# A nanobody interface with glutaredoxin

The target is glutaredoxin from Micrococcaceae: MALEVTVHTKDACGECVKTKNALNLRQVPHQTIHVADDQVEKIEQLRDIAEQMGVGATMPFVQVIDTTTGEAEQWFGHRPDKIVEHITTKRSRKQS

The starting nanobody, numbered sequentially along its chain, is: QVQLVESGGGLVQAGGSLRLSCAASGFTIRHYGMWWYRQAPGKEREWVAAIFSGLGTTWYADSVKGRFTISRDNAKNTVYLQMNSLKPEDTAVYYCNVRRMLEYYPSIQYWGQGTQVTVSA

Backbone model:
């Protein structure tokens, strides 16, 4: 399977735990990148991304790419709907 | 006006290296993801590498992993593709593509005109 998943987390983040648990239950390999509270520049970058997307900057920040096609998605927060649509469904549709 | 200009292509022997550039004007790349694609004659366009907006996460097609490196320089408004250990099957026209990844709206995309890379045996 050619999907690569990255989860950006922060300290004391229940939504981050929920997201990683959902991925682990589905046996989805993923990278974790921790964003420490003192990384002010990176936190500001995340807020800028969320503003451009028209959403809140609620962690985690999840990025997905299909390395066969270059199709990519990203979202903030624990989004079971996005996990199903962009990760689970794509994994089950790949037949060759 | 918005413009992407690829450069750095050429003829190189197998095992050699090239560095492609994609210079943007008319917009700032800071808010855009950047993709490289390639297309050989008679073949469909294939994705090569991507660097996402914001945090700069990078991704590669399996066929180029470990050999190619994508990077960006926001101050120069330019994206690079460092290609090492080149093989004849890397021969193609290489295109850069920029996109905004918006949750509810179609991605805004721009394409360059391409730069030829030819790798001889």
């Amino acid at each position: 399977m050619a999907l690569e998943v990255t989860v950006h987390t922060k300290d004391a983040c229940g939504e981050c735990v929920k997201t990683k648990n959902a991925l682990n239950l589905r046996q989805v390999p993923h990278q974790t990148i921790h964003v420490a509270d003192d990384q002010v520049e990176k936190i500001e970058q995340l807020r800028d991304i969320a503003e451009q997307m028209g959403v809140g900057a609620t962690m985690p920040f999840v990025q997905v790419i299909d390395t066969t096609t270059g199709e990519a998605e990203q979202w903030f927060g624990h989004r079971p709907d996005k996990i199903v649509e962009h990760i689970t469904t794509k994994r089950s549709r790949k037949q060759s | 006006q918005v413009q992407l200009v690829e450069s750095g292509g050429g003829l190189v022997q197998a095992g050699g290296s090239l560095r492609l550039s994609c210079a943007a004007s008319g917009f700032t790349i800071r808010h855009y993801g950047m993709w490289w694609y390639r297309q050989a004659p008679g073949k469909e366009r294939e994705w090569v590498a991507a660097i996402f907006s914001g945090l700069g996460t990078t991704w590669y097609a399996d066929s180029v992993k470990g050999r190619f490196t994508i990077s960006r320089d926001n101050a120069k408004n330019t994206v690079y593709l460092q290609m090492n250990s080149l093989k004849p099957e890397d021969t193609a026209v290489y295109y850069c593509n920029v996109r905004r990844m918006l949750e509810y709206y179609p991605s805004i995309q721009y394409w360059g005109q391409g730069t030829q890379v030819t790798v001889s045996a």

All structures and binding changes described here are computed predictions, not experimental observations.

## The CDR2 and CDR3 loops

The starting nanobody serves as the template, the best design so far. The first variant carries S53G, at a CDR2 serine that only grazes target I49 and Q74. The prediction is that binding is essentially unaffected, so the template stays. Glycine still brushes I49, and the serine hydroxyl appears to contribute little.

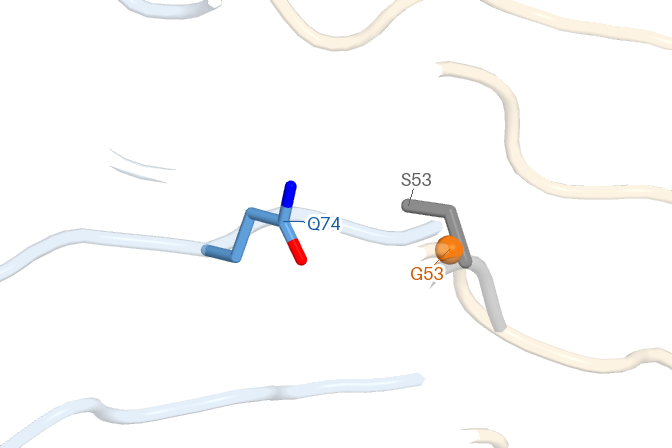
S53G beside target Q74, with the old side chain in gray, the new one in orange and target residues in blue. Each close-up shows one of several predicted models, with close polar atoms joined by dashes; the text goes by what most predictions agree on, which may be fewer bonds.

The change L55I alters a CDR2 leucine that rests against target H8, K42, L46 and F61. Predicted binding stays put, and leucine is retained. Isoleucine reaches the same patch, exchanging K42 for I49, which suggests that the exact branching matters little.

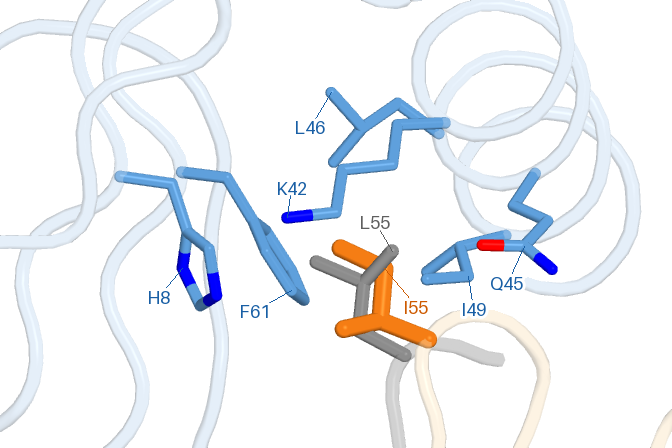
L55I among target H8, K42, L46, I49 and F61.

The next variant combines L55D with L102G and E103Y in CDR3. Binder L102 skims target Q52, while E103 lies against V55 and forms a salt bridge with R79. Binding is predicted to be preserved, and the template stands. D55 hydrogen-bonds to target H8, G102 makes only slight contacts, and Y103 packs against Q52 and M53 and bonds to the Q52 backbone. The new contacts may offset the lost ones.

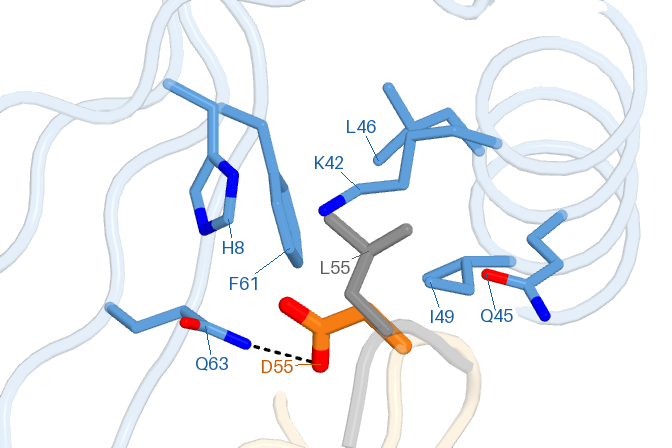
L55D with target H8, K42, L46, F61 and neighboring residues.

W35M, R100L and L102P arrive together. Binder W35 hydrogen-bonds to the backbone of target G70, whereas R100 and L102 only brush Q52. Set against the template, this variant is expected to bind more weakly, and it is dropped. It cannot be placed reliably on the target. Methionine lacks the tryptophan NH donor and proline may constrain CDR3, but no single change can be blamed.

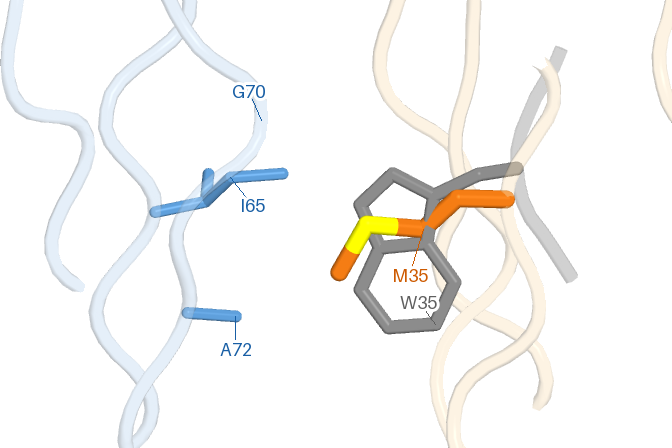
W35M near target I65, G70 and A72.

Another variant alters CDR2 with F52Y, G54S and L55F. Binder F52 lies on target Q63, I65 and A72, G54 is in slight contact with Q45 and I49, and L55 occupies its patch by H8. The predicted call is no appreciable difference, leaving the template in place. Y52 gives up I65 but bonds to the target's V64 backbone, S54 meets Q45, and F55 keeps most of leucine's partners. The surface seems to accommodate either aromatic ring at 52.

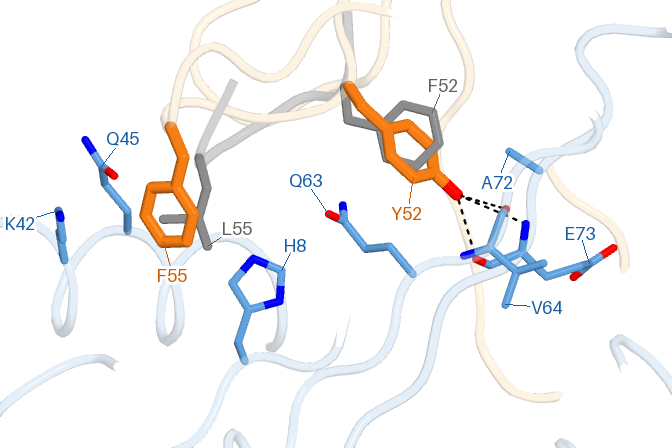
L55F and F52Y with target H8, K42, Q63, V64 and A72.

L102W puts a large ring in place of the leucine that skims target Q52. Modelled binding holds steady, and the change is not kept. Tryptophan finds no lasting partner on the target, so its extra surface apparently goes unused.

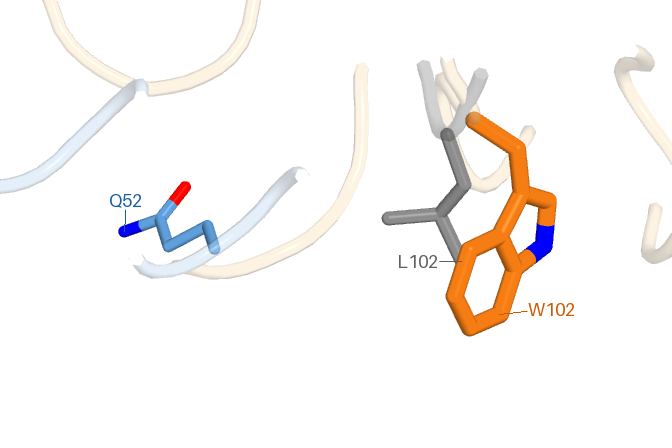
L102W near target Q52.

E103M removes the charge from the binder residue that pairs with target R79 and touches V55. Binding under this change is predicted to be maintained, and the template keeps glutamate. Methionine lies along target M53, V55 and R79. As with tyrosine earlier, packing seems able to stand in for the salt bridge.

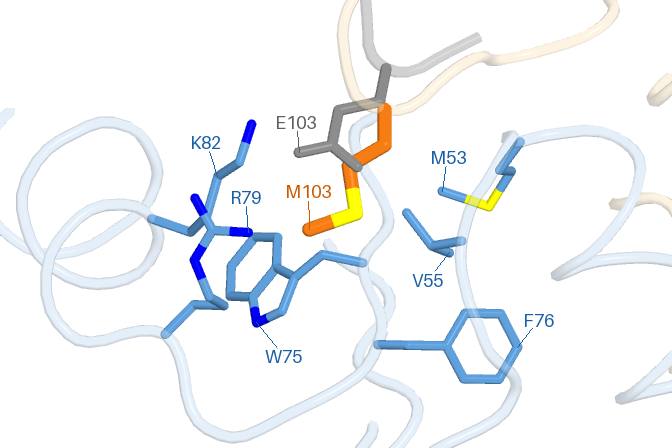
E103M with target M53, V55, R79 and their neighbors.

## CDR1 and CDR2 along the target's helix and sheet

S53A, G54N and L55N change consecutive CDR2 residues. Of these, S53 and G54 barely reach the target around I49, while L55 packs on H8, K42, L46 and F61. Compared with the template, this variant is predicted to bind more tightly, and it becomes the new template.

The A53 backbone now hydrogen-bonds to target Q45. N54 bonds to target H8 and Q63 and packs against I49, while N55 only grazes H8 and I33. An asparagine amide can both donate and accept hydrogen bonds, which plausibly suits these polar strand residues. The gain nevertheless belongs to the three changes as a group.

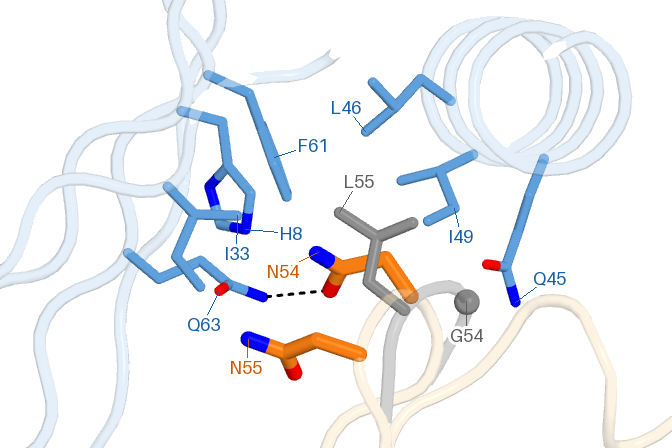
G54N and L55N with target H8, I33, Q45, I49 and Q63.

In CDR1, R30F replaces an arginine that forms a salt bridge with target D48. The predicted call is a large loss of binding, so arginine stays. Phenylalanine merely brushes target Q52, and the bond from binder A53 to Q45 also disappears. A nonpolar ring is probably a poor match for this acidic, polar helix face.

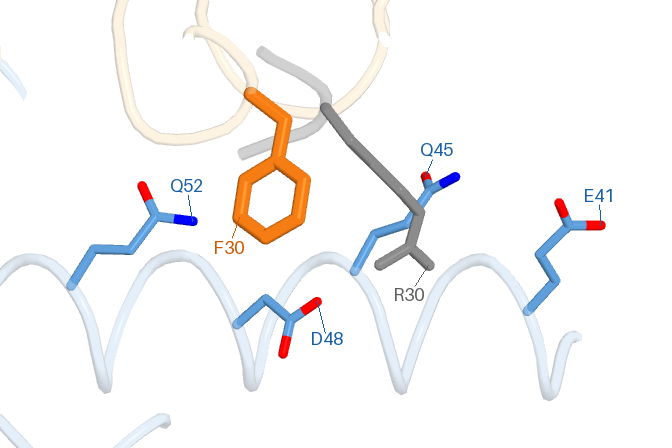
R30F with target E41, Q45, D48 and Q52.

T57N changes a CDR2 threonine that has no persistent target contact. Predicted binding goes up, and this variant takes over as the template. N57 hydrogen-bonds to target Q31, probably because its polar group extends farther than threonine's. The rest of the loop also settles, with N54 gaining target L46, and N55 bonding to H8 and packing against I33.

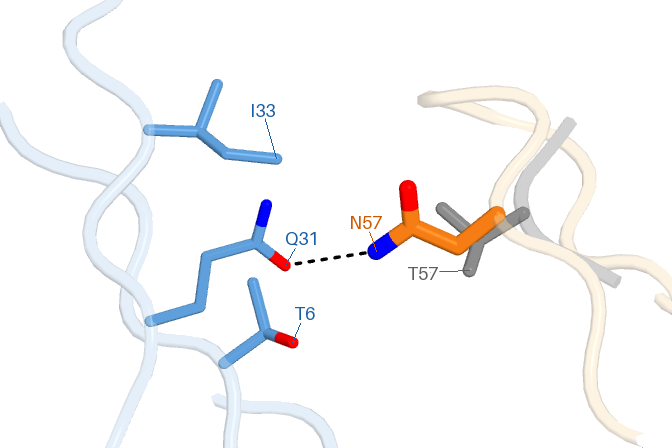
T57N with target T6, Q31 and I33.

F52T removes the binder ring that covers target Q63 and I65. Binding is predicted to be severely impaired, and F52 is kept. No dependable bound arrangement emerges. Since tyrosine is tolerated here in an earlier combination, the likely requirement is a broad aromatic face, which threonine cannot supply.

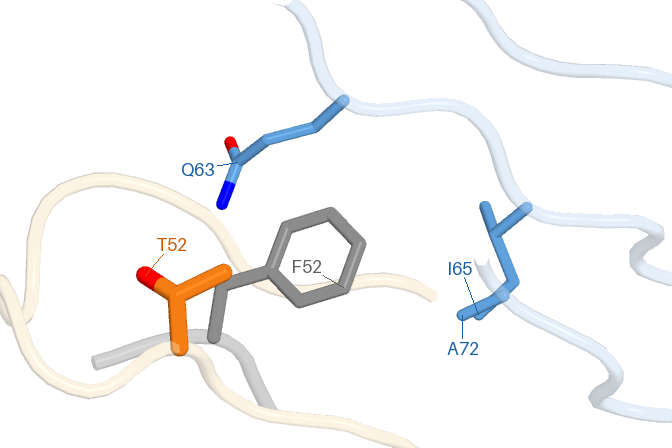
F52T near target Q63, I65 and A72.

N55L restores the original leucine where asparagine now bonds to target H8 and Q63 and touches I33. Relative to the template, the variant is expected to bind far more weakly, so N55 remains. Leucine packs on target K42, Q45, L46, I49 and F61, but the asparagine's bonds vanish, along with CDR1 contacts to Q45 and D48.

Position 55 accepts several side chains in the starting loop, so the preference seems to depend on context. Leucine may now compete for L46, I49 and F61, the target patch that binder N54 uses.

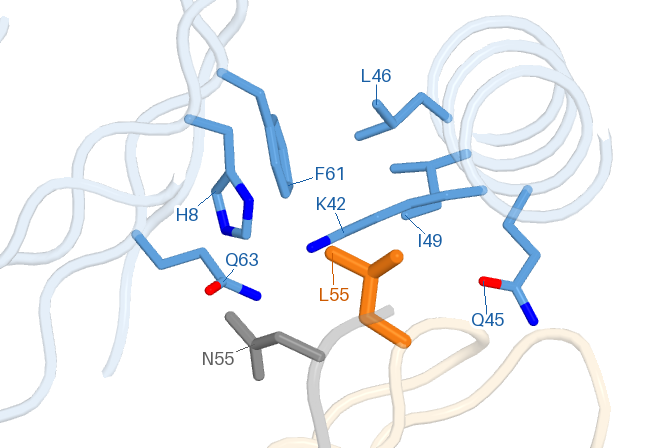
N55L with target H8, K42, Q45, L46, I49, F61 and Q63.

The next variant carries A53L, N57T and L102G. In the template, the A53 backbone bonds to target Q45, N57 bonds to Q31, and L102 rests on M53. The prediction is sharply reduced binding, and the variant is set aside. L53 touches target I49 but loses the Q45 bond, while T57 and G102 barely reach the target. Undoing T57N probably costs something, and leucine may crowd the helix, but their shares cannot be separated.

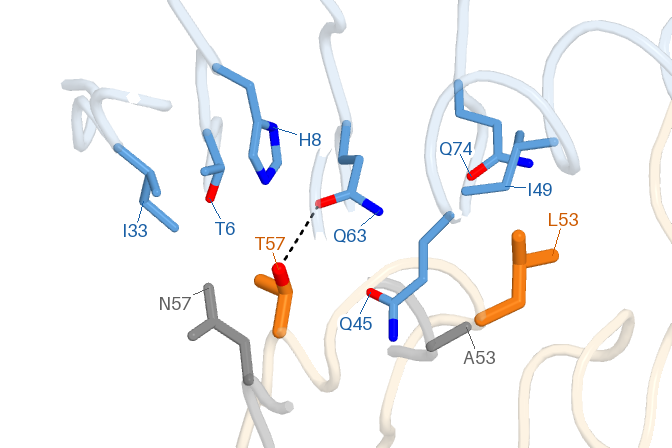
A53L and N57T with target T6, H8, I33, Q45, I49 and Q63.

## Around target Q52 and Q45

Y32S shortens a CDR1 tyrosine that both packs against and hydrogen-bonds to target Q52. Computed binding falls steeply, and the template is unchanged. Serine hardly reaches Q52, and binder N55 loses its contact with I33. A hydroxyl on so short a side chain appears to be no substitute for the ring.

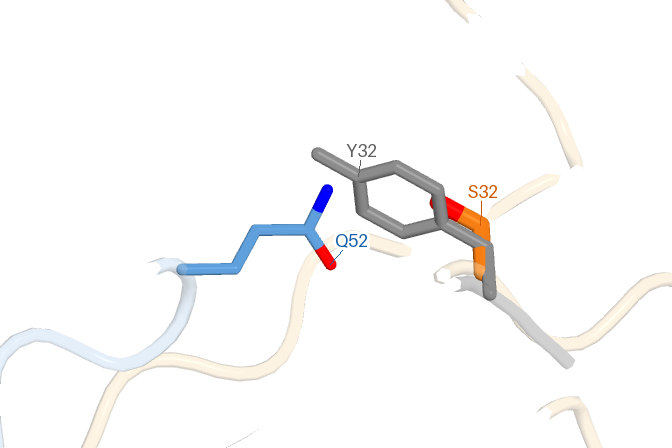
Y32S beside target Q52.

Y32H offers target Q52 a smaller ring in place of the same tyrosine. Binding is predicted to be preserved, and Y32 stays in the template. Histidine packs against Q52 without the hydrogen bond. Taken with the serine result, this suggests that ring packing matters more than the bond.

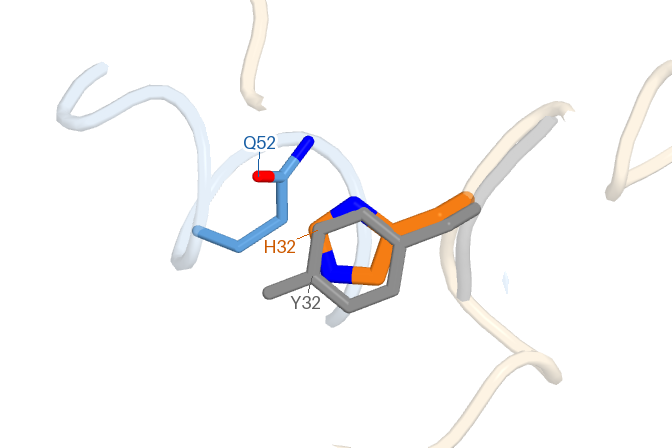
Y32H beside target Q52.

R30L, Y32G and N54Q are made together. In this template, R30 packs against target Q45 and bonds to it through the backbone, and Y32 engages Q52. N54 bonds to target H8 and Q63 while touching L46, I49 and F61. Against the template, this variant is predicted to bind more weakly, and it is not adopted.

L30 retains only the packing on Q45, G32 has no steady contact, and the longer Q54 keeps just H8 and I49. Each loss could contribute, although the contacts do not explain why the drop is milder than with R30F or Y32S alone.

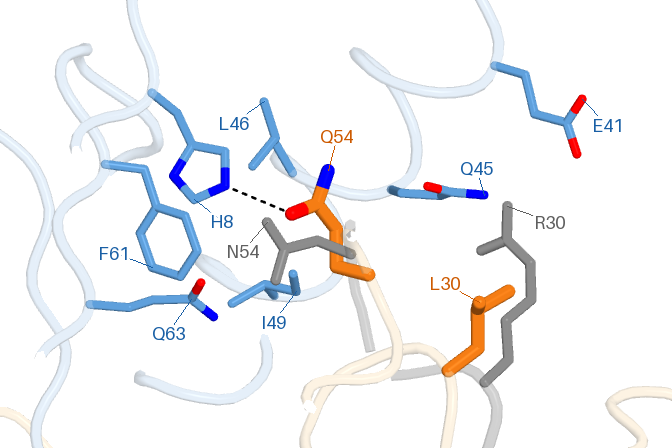
N54Q and R30L with target H8, Q45, L46, I49, F61 and Q63.

## The whole interface

The best design overall carries S53A, G54N, L55N and T57N. It is predicted to bind far better than the starting nanobody, with a confidently modelled interface.

Its sequence is: QVQLVESGGGLVQAGGSLRLSCAASGFTIRHYGMWWYRQAPGKEREWVAAIFANNGNTWYADSVKGRFTISRDNAKNTVYLQMNSLKPEDTAVYYCNVRRMLEYYPSIQYWGQGTQVTVSA

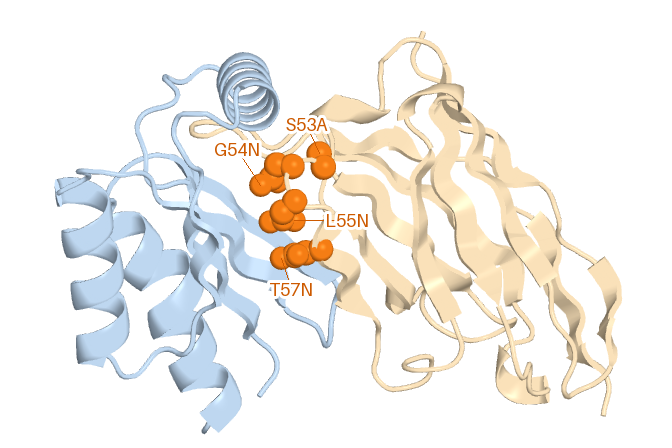
The final complex, with the target in pale blue, the binder in pale orange and side chains that differ from the start as orange spheres.

Against this glutaredoxin, the predictions favor a polar CDR2 that hydrogen-bonds to the target's strands. Binder N54 and N55 engage target H8 and Q63, and N57 reaches Q31. A53 accompanies them with a backbone bond to the helix at Q45.

They also favor aromatic rings at binder position 52, over target Q63 and I65, and at position 32, against Q52, where histidine serves about as well as tyrosine. Arginine is preferred at 30, facing the helix around Q45 and D48. Binder W35, W47 and W59 cover the target around I65 to A72, though none is tested alone. CDR3 positions 102 and 103 appear permissive in the starting design.

The predictions argue against small side chains at 32 or 52, phenylalanine at 30, and leucine at 55 once the surrounding asparagines are in place.